Client: The target is a DUF1330 domain-containing protein from unclassified Paracoccaceae: MRGVLMKKAYGIVVYESILDEAKLEAYVELAPKAFDKYGAKFLTRGYPSVLKENARNERTVVVEFPSVEQAEAFYESDEYQLALEALGDGAVRSYKICEAF

The starting nanobody is: QVQLVESGGGSVQAGGSLRLSCAASGSTSSIYGMGWFRQAPGKEREGVAALDVYKGKTYYANSVKGRFTVSLDNAKNTVYLQMNSLKPEDTALYYCAAARDEFFSLNWARWFQYWGQGTQVTVSA

The predicted pose of the binder on its target:
Amino acid sequence: MRGVLMKKAYGIVVYESILDEAKLEAYVELAPKAFDKYGAKFLTRGYPSVLKENARNERTVVVEFPSVEQAEAFYESDEYQLALEALGDGAVRSYKICEAF
Amino acid sequence: QVQLVESGGGSVQAGGSLRLSCAASGSTSSIYGMGWFRQAPGKEREGVAALDVYKGKTYYANSVKGRFTVSLDNAKNTVYLQMNSLKPEDTALYYCAAARDEFFSLNWARWFQYWGQGTQVTVSA
Repeated sequence: MRGVLMKKAYGIVVYESILDEAKLEAYVELAPKAFDKYGAKFLTRGYPSVLKENARNERTVVVEFPSVEQAEAFYESDEYQLALEALGDGAVRSYKICEAF
Repeated sequence: QVQLVESGGGSVQAGGSLRLSCAASGSTSSIYGMGWFRQAPGKEREGVAALDVYKGKTYYANSVKGRFTVSLDNAKNTVYLQMNSLKPEDTALYYCAAARDEFFSLNWARWFQYWGQGTQVTVSA
């Protein structure tokens, strides 16, 4: 029996600066637990291969979630919030959740 | 487009030594971390050792500290794993892995984007 399929969603994270590497290292130890729990799949992660226009050579992450609801639940989860607490002011980044077509 | 090719696996008696090699080719300037993971039958893949390619800092699982040494030959884009005092519990398929930024951890395979095919290490009692 088929129902309405949930559209995938993308967490799009663009770093502007790394201010404290130790805090980012602590984030790296904590964040995977949340990614695993919420079915996250990295589509890309790392420094860009090509830069155009005003782009900066900073870490860019695109992670795929099963739905917008799961992507937001991941962000608000206890597990991810602990990782964000560890990151603290160690990085400046933008984080957006975009629904797939 | 990074290819990783492991070699040096084999069978050895407990207490023996082996040296694994992992040659990286392709867009190797995009590699910031290289390391070794292993998986025994029926177990989850686990981190063994890694290094930061540019800063040279090394990381080891507690189970291998003092016995295993990871090193890099920059000229050959090759990472090595020297495994001494081998135990039967070291028996596993050993994978080379590489990370596309400097923020990775042995505790989490998901931070590594490139993987080799694996080389078998078997340690008999």

Where do they meet?

Consultant: All structures and binding effects here are computed, not measured. Numbering is sequential along each chain, without an antibody scheme.

The site spans the target's helical surface from Glu21 to Asp36, strand residues including Phe42 and Arg45, and loop residues Tyr47 and Arg59. The binder's CDR3 loop does most of the work: Asp101 forms salt bridges with both target arginines, Phe103 lies against target Leu24, and Trp111 covers target Val28, Pro32, Phe42 and Arg45. Each trial edits the incumbent, meaning the best binder so far.

Client: What comes of asparagine 107 to tyrosine with tryptophan 111 to phenylalanine, both in CDR3?

Consultant: The variant is expected to be a much weaker binder. Originally, Asn107 hydrogen-bonds to target Glu29, and Trp111 to the target's Val28 backbone. Phenylalanine cannot donate that bond, but without a reliable pose neither edit can be singled out.

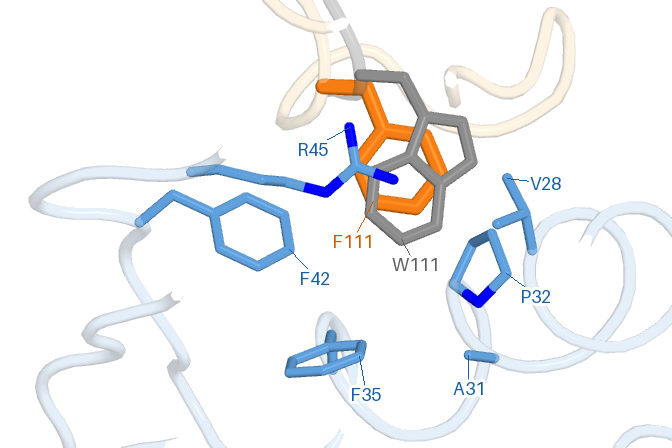
Tryptophan 111 to phenylalanine, with the old side chain gray, the new one orange, and target residues including Val28 and Phe42 blue. Here and below, any dashes link polar atoms that lie close in one sampled model; only those that persist from model to model count as bonds in the text.

Client: And arginine 100 to aspartate with serine 105 to glutamate, in the same loop?

Consultant: A much weaker binder is expected, with no trustworthy placement. Arg100 hydrogen-bonds to the target's Tyr47 backbone, and Ser105 to target Glu29. Putting glutamate beside that acid could turn attraction into repulsion.

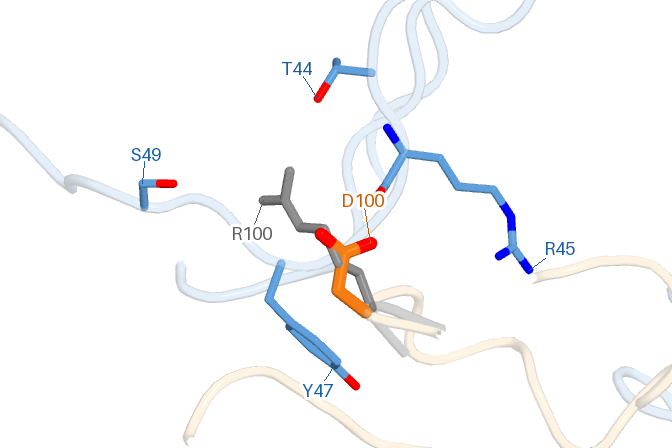
Arginine 100 to aspartate, overlaid on the incumbent's pose near target Arg45 and Tyr47.

Client: What about phenylalanine 103 to leucine with tryptophan 111 to glutamine?

Consultant: This too is expected to be a much weaker binder. The edits remove the rings resting on target Leu24 and Phe42. Smaller side chains plausibly cover those surfaces poorly, though the new arrangement is uncertain.

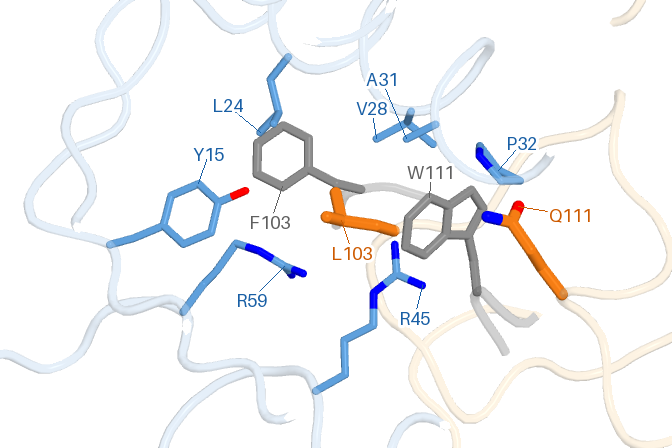
Phenylalanine 103 to leucine and tryptophan 111 to glutamine, with target Leu24, Val28 and Arg45.

Client: Arginine 100 to tyrosine with serine 105 to valine?

Consultant: Expect a much weaker binder. Valine lacks the hydroxyl that serine offers target Glu29, which may matter. No dependable structure shows whether position 100 keeps its bond to target Tyr47.

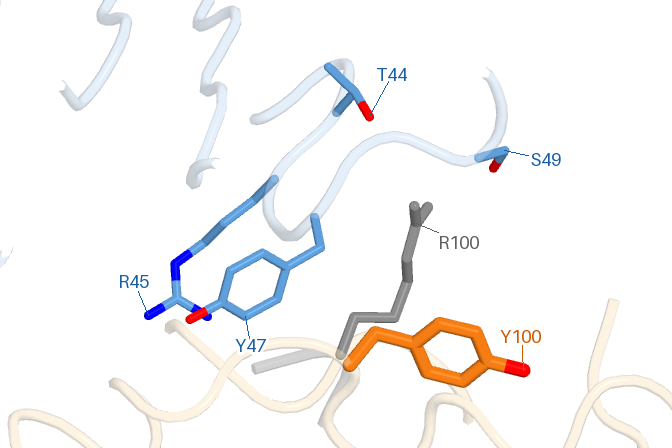
Arginine 100 to tyrosine, superimposed on the incumbent's pose beside target Arg45 and Tyr47.

Client: How does glutamate 102 to phenylalanine fare with phenylalanine 104 to aspartate?

Consultant: That CDR3 pair is expected to give a much weaker binder, and its pose is unresolved. Glu102 hydrogen-bonds to target Tyr47, while Phe104 only grazes target Val28. A charge beside that nonpolar residue may be costly.

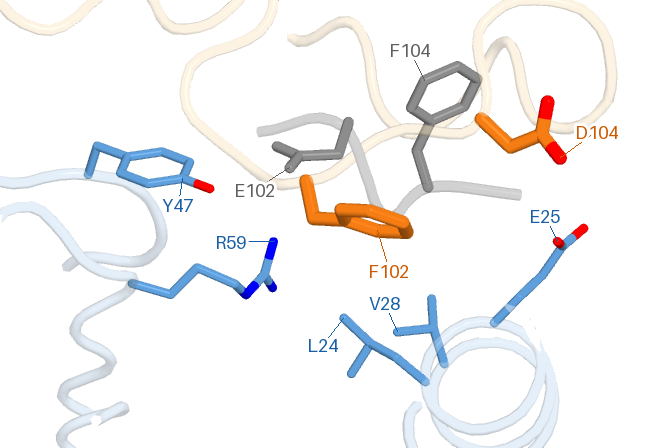
Glutamate 102 to phenylalanine and phenylalanine 104 to aspartate, with target Val28 and Tyr47.

Client: Tyrosine 32 to isoleucine in CDR1, with phenylalanine 103 to glutamate?

Consultant: The expectation is a much weaker binder, without a reliable pose. The binder's Tyr32 leans on target Tyr47, and Phe103 sits against target Glu21, Leu24 and Glu25, where another acid would probably be repelled.

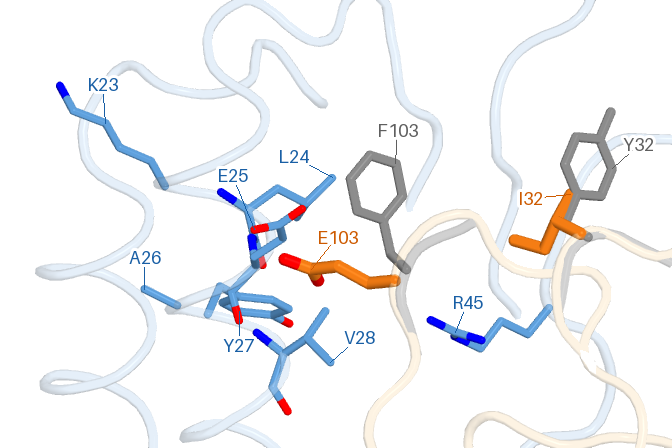
Phenylalanine 103 to glutamate and tyrosine 32 to isoleucine, overlaid on the incumbent's pose with target Leu24 and Glu25.

Client: What if glutamate 102 to phenylalanine accompanies tryptophan 111 to valine?

Consultant: It is expected to be about as strong a binder, so the starting design stays. Phe102 rests on target Tyr47, replacing a hydrogen bond and removing a charge near target Glu21. Val111 reaches only target Phe42 and Arg45, but the binder's Trp108 shifts onto target Val28, Ala31 and Phe35, perhaps compensating. This tolerance casts suspicion on Asp104 in the earlier pair.

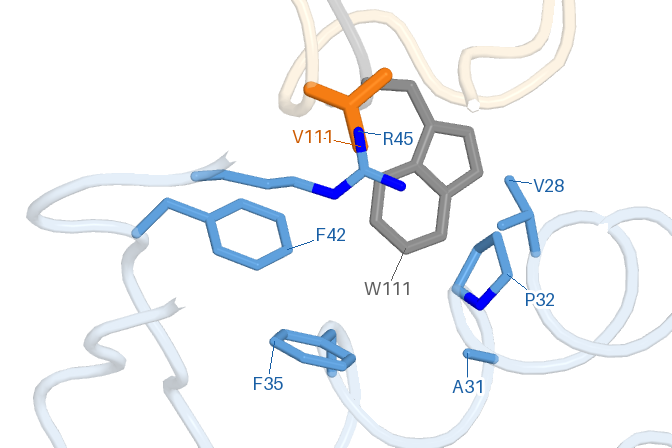
Tryptophan 111 to valine, with target Val28, Phe42 and Arg45.

Client: Aspartate 101 to phenylalanine, phenylalanine 103 to leucine and arginine 110 to lysine?

Consultant: Together they are expected to make a much weaker binder, with no convincing placement. Asp101's salt bridges become impossible, a likely cost. Phe103's ring also goes, and lysine may not reproduce Arg110's fit against target Phe35 and Asp36.

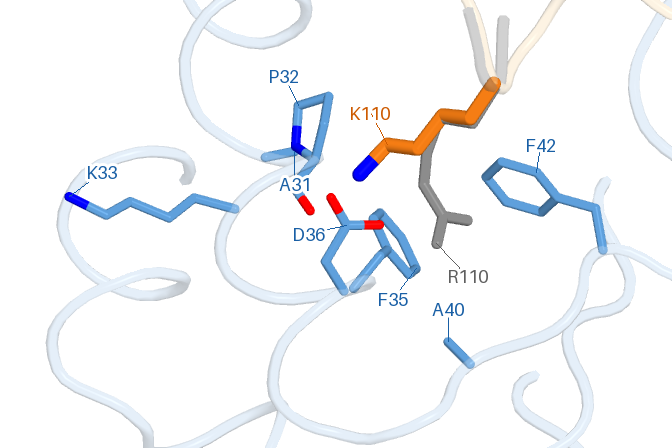
Arginine 110 to lysine, laid over the incumbent's pose near target Phe35, Asp36 and Phe42.

Client: Arginine 100 to phenylalanine with tryptophan 111 to tyrosine?

Consultant: This is expected to be a stronger binder, and it becomes the incumbent. Tyr111 keeps tryptophan's packing and its hydrogen bond to the target's Val28 backbone, though not the backbone bond to target Arg45. A ring bearing a donor seems to suit this patch. Phe100 loses the bond to target Tyr47 and merely brushes Arg45, so the contacts leave the gain unexplained.

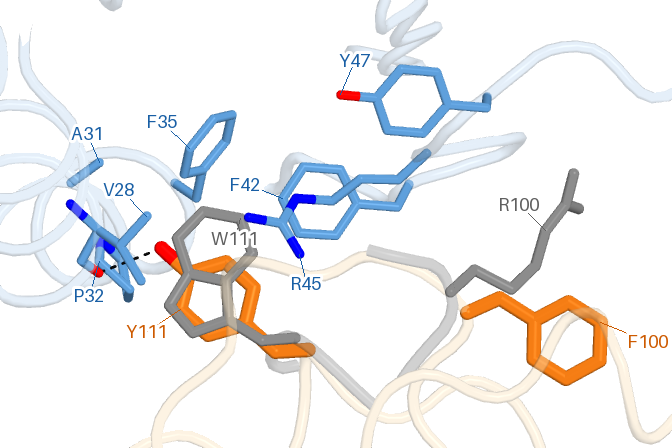
Tryptophan 111 to tyrosine and arginine 100 to phenylalanine, with target Val28, Arg45 and Tyr47.

Client: From there, phenylalanine 103 to tyrosine with arginine 110 to glutamate?

Consultant: Again a stronger binder is expected, and both edits carry forward. Tyr103 retains most of the packing and adds a hydrogen bond to target Glu21, which loses its salt bridge with the binder's Lys55. Glu110 still touches target Phe35 and Phe42, but faces Asp36 with a like charge instead of a salt bridge. The new hydroxyl may help, though neither edit is tested alone.

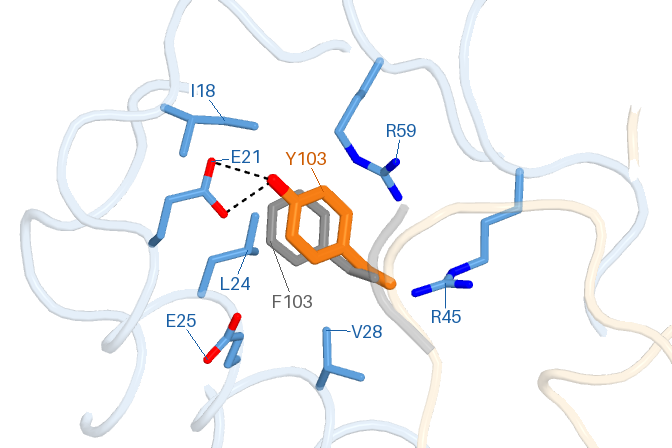
Phenylalanine 103 to tyrosine, with target Ile18, Glu21 and Leu24.

Client: Tyrosine 32 to arginine and glycine 33 to threonine in CDR1, plus tryptophan 108 to tyrosine in CDR3?

Consultant: The result is expected to be a stronger binder and takes over as incumbent. Tyr108 stays on target Pro32 and hydrogen-bonds to Asp36 in place of the Glu29 backbone. The binder's Arg32 reaches target Tyr47, which Tyr32 no longer steadily touches, while Thr33 makes no lasting contact.

Elsewhere, the binder's Lys55 regains its salt bridge and Phe100 bonds backbone to backbone with target Tyr47, while the binder's Tyr103 and Asn107 lose side-chain hydrogen bonds. The credit cannot be divided among the edits.

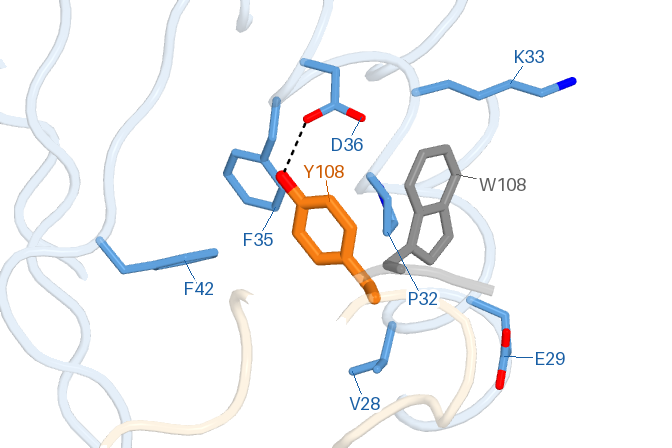
Tryptophan 108 to tyrosine, with target Glu29, Pro32 and Asp36.

Client: Serine 30 to arginine in CDR1, with lysine 57 to arginine in CDR2?

Consultant: That is expected to be a much weaker binder. Neither original residue steadily touches the target, whereas Arg30 hydrogen-bonds to target Ser49 and Arg57 forms a salt bridge with target Glu25. These added contacts do not explain the decline.

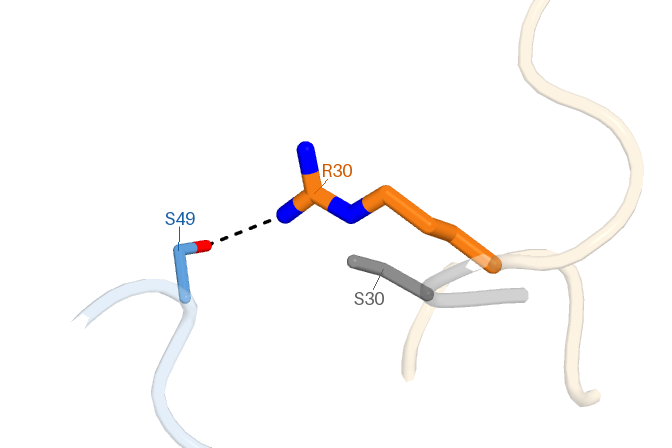
Serine 30 to arginine, with target Ser49.

Client: Suppose serine 30 to arginine comes with tyrosine 54 to arginine, in CDR2, and asparagine 107 to aspartate?

Consultant: Expect a much weaker binder, of uncertain pose. Ser30 and Tyr54 have no steady target partners. Asn107 skims target Glu29, so an aspartate there might be repelled.

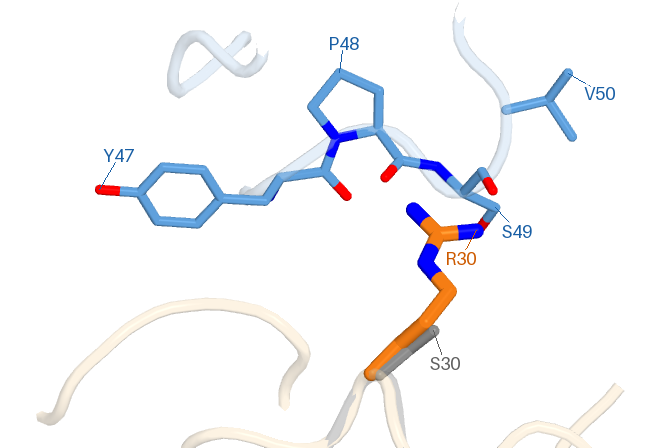
Serine 30 to arginine, overlaid on the incumbent's pose near target Tyr47 and Ser49.

Client: And just serine 30 to arginine with asparagine 107 to aspartate?

Consultant: A much weaker binder is still expected, again without a dependable pose, so the decline does not require Arg54. Repulsion from target Glu29 remains plausible, but so does a cost from Arg30, which is common to these three trials.

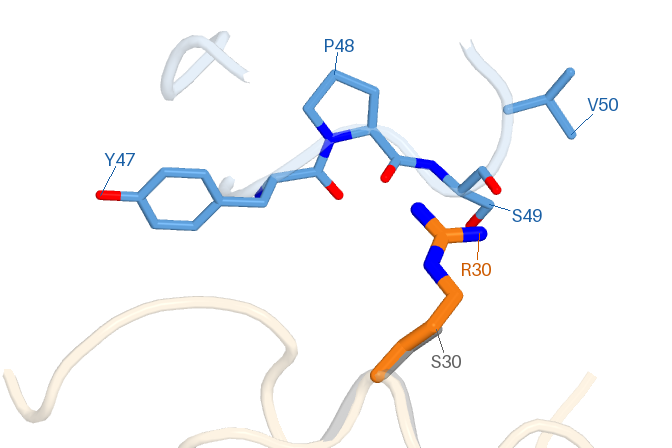
Serine 30 to arginine, superimposed on the incumbent's pose beside target Pro48 and Ser49.

Client: Aspartate 52 to serine in CDR2, with alanine 99 to methionine in CDR3?

Consultant: It is expected to be a comparable binder, and the incumbent stays. Position 52 has no steady contact either way, and the longer Met99 only grazes target Arg45. The binder's Tyr103 trades contact with target Glu25 for a hydrogen bond to Glu21.

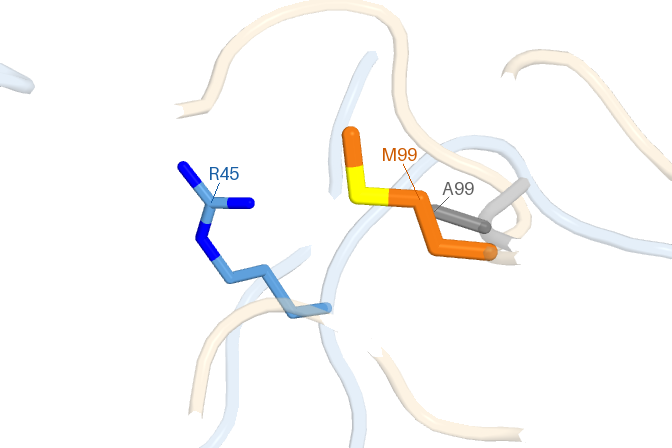
Alanine 99 to methionine, with target Arg45.

Client: What about valine 53 to isoleucine, in CDR2, with alanine 99 to methionine?

Consultant: Neither a stronger nor a weaker binder is expected, so neither edit is kept. Position 53 still lacks a target partner and Met99 hardly reaches target Arg45, although Tyr103 gains contact with target Val28. These edits seem peripheral.

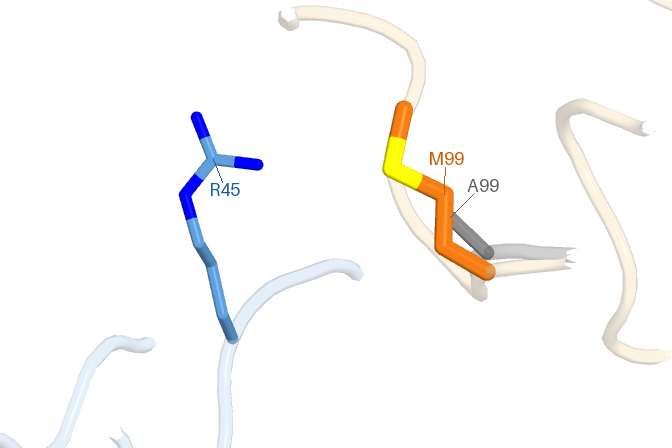
Alanine 99 to methionine, beside target Arg45.

Client: Phenylalanine 104 to tyrosine with serine 105 to arginine?

Consultant: This pair is expected to yield a much weaker binder. Arg105 lies against target Glu29 without serine's hydrogen bond or a salt bridge, and Tyr104 loses phenylalanine's light contacts. The binder's Tyr103 also leaves target Ile18, and Tyr108 leaves target Asp36, suggesting that the added bulk disturbs the loop.

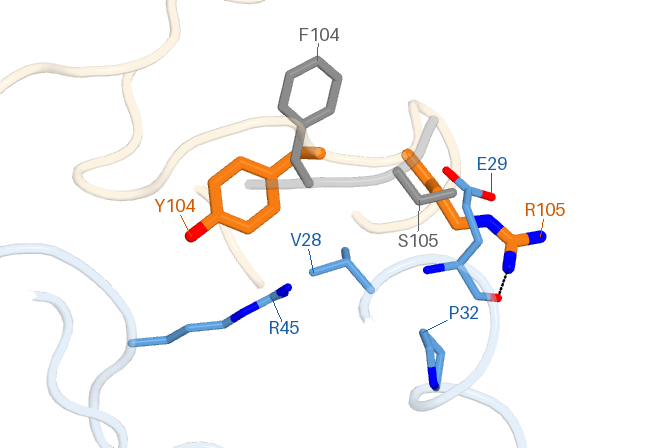
Serine 105 to arginine and phenylalanine 104 to tyrosine, with target Val28 and Glu29.

Client: Aspartate 101 to glutamate with tyrosine 111 to phenylalanine?

Consultant: A weaker binder is expected. Glu101 preserves the salt bridges and adds contact with target Tyr47. Phe111 preserves the packing but loses the hydrogen bond to the target's Val28 backbone. That loss may contribute, though the earlier Val111 variant manages without the bond, and the longer glutamate could also fit less comfortably.

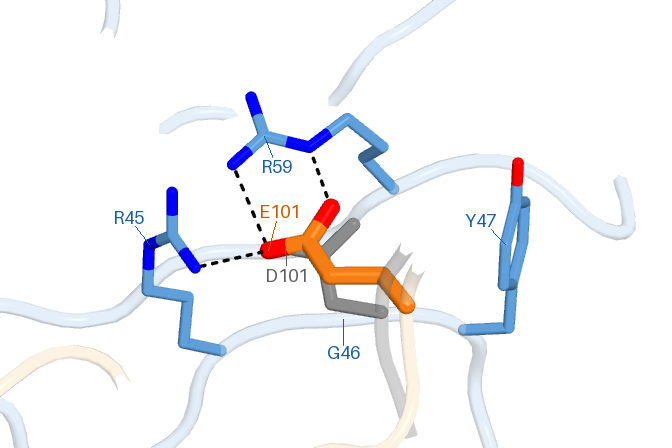
Aspartate 101 to glutamate, with target Arg45, Tyr47 and Arg59.

Client: Phenylalanine 104 to tyrosine with tyrosine 108 to histidine?

Consultant: The variant is expected to be a much weaker binder. The pose shifts, with Tyr104 settling on target Pro32, Phe42 and Arg45, and His108 keeping the bond to target Asp36 but not the packing. Despite new salt bridges from the binder's Lys57, its residues 101 to 103 lose packing against target Arg59, Tyr47 and Ile18, which may outweigh the gains.

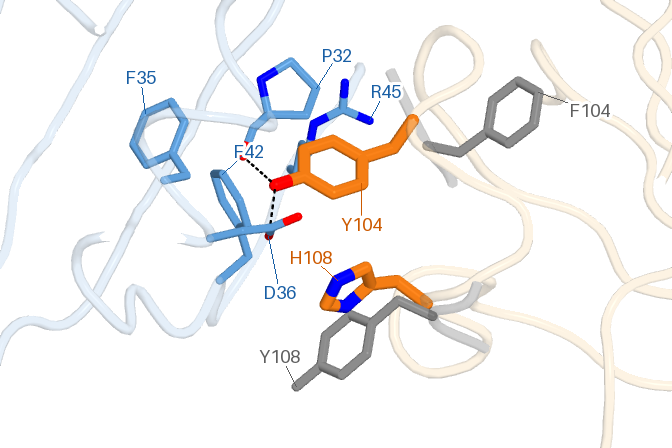
Phenylalanine 104 to tyrosine and tyrosine 108 to histidine near target Pro32 and Asp36, with the incumbent overlaid on the new pose.

Client: Which design comes out best?

Consultant: The incumbent carrying Arg32, Thr33, Phe100, Tyr103, Tyr108, Glu110 and Tyr111. It has a confidently predicted interface and is expected to be a much stronger binder than the start: QVQLVESGGGSVQAGGSLRLSCAASGSTSSIRTMGWFRQAPGKEREGVAALDVYKGKTYYANSVKGRFTVSLDNAKNTVYLQMNSLKPEDTALYYCAAAFDEYFSLNYAEYFQYWGQGTQVTVSA

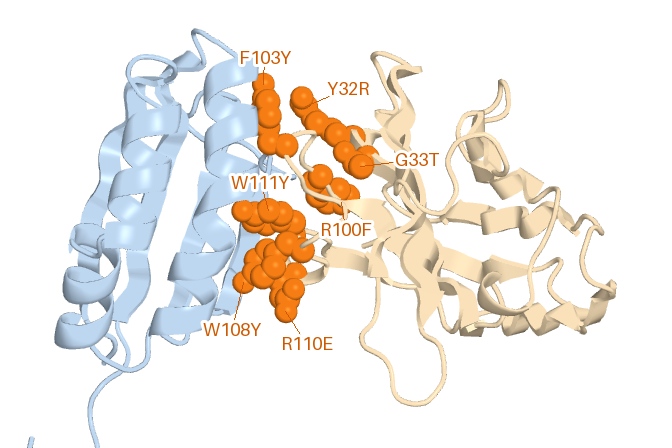
The final complex, with the target pale blue, the binder pale orange, and side chains that differ from the start as orange spheres.

Client: So what does this target want from a binder?

Consultant: The predictions favor an interface carried by CDR3, with aspartate at 101 pairing with target Arg45 and Arg59, and a small hydrogen-bonding serine at 105 facing target Glu29. They also favor rings with polar tips: Tyr103 against target Ile18 and Leu24, Tyr108 on target Pro32 and bonded to Asp36, and Tyr111 on target Phe42 and bonded to the Val28 backbone. Around these, the binder's Arg32, Phe100 and Glu102 engage target Tyr47, and Lys55 pairs with target Glu21.

They disfavor designs that lose the ring at binder position 103, replace Phe104 or Ser105, put acids at 103, 104, 105 or 107 along the target's acidic helix, or carry arginine at 30. Because the edits come in groups, each preference is an inference. Extra peripheral contacts alone do not predict stronger binding, and preserving the fit of CDR3 appears to matter more.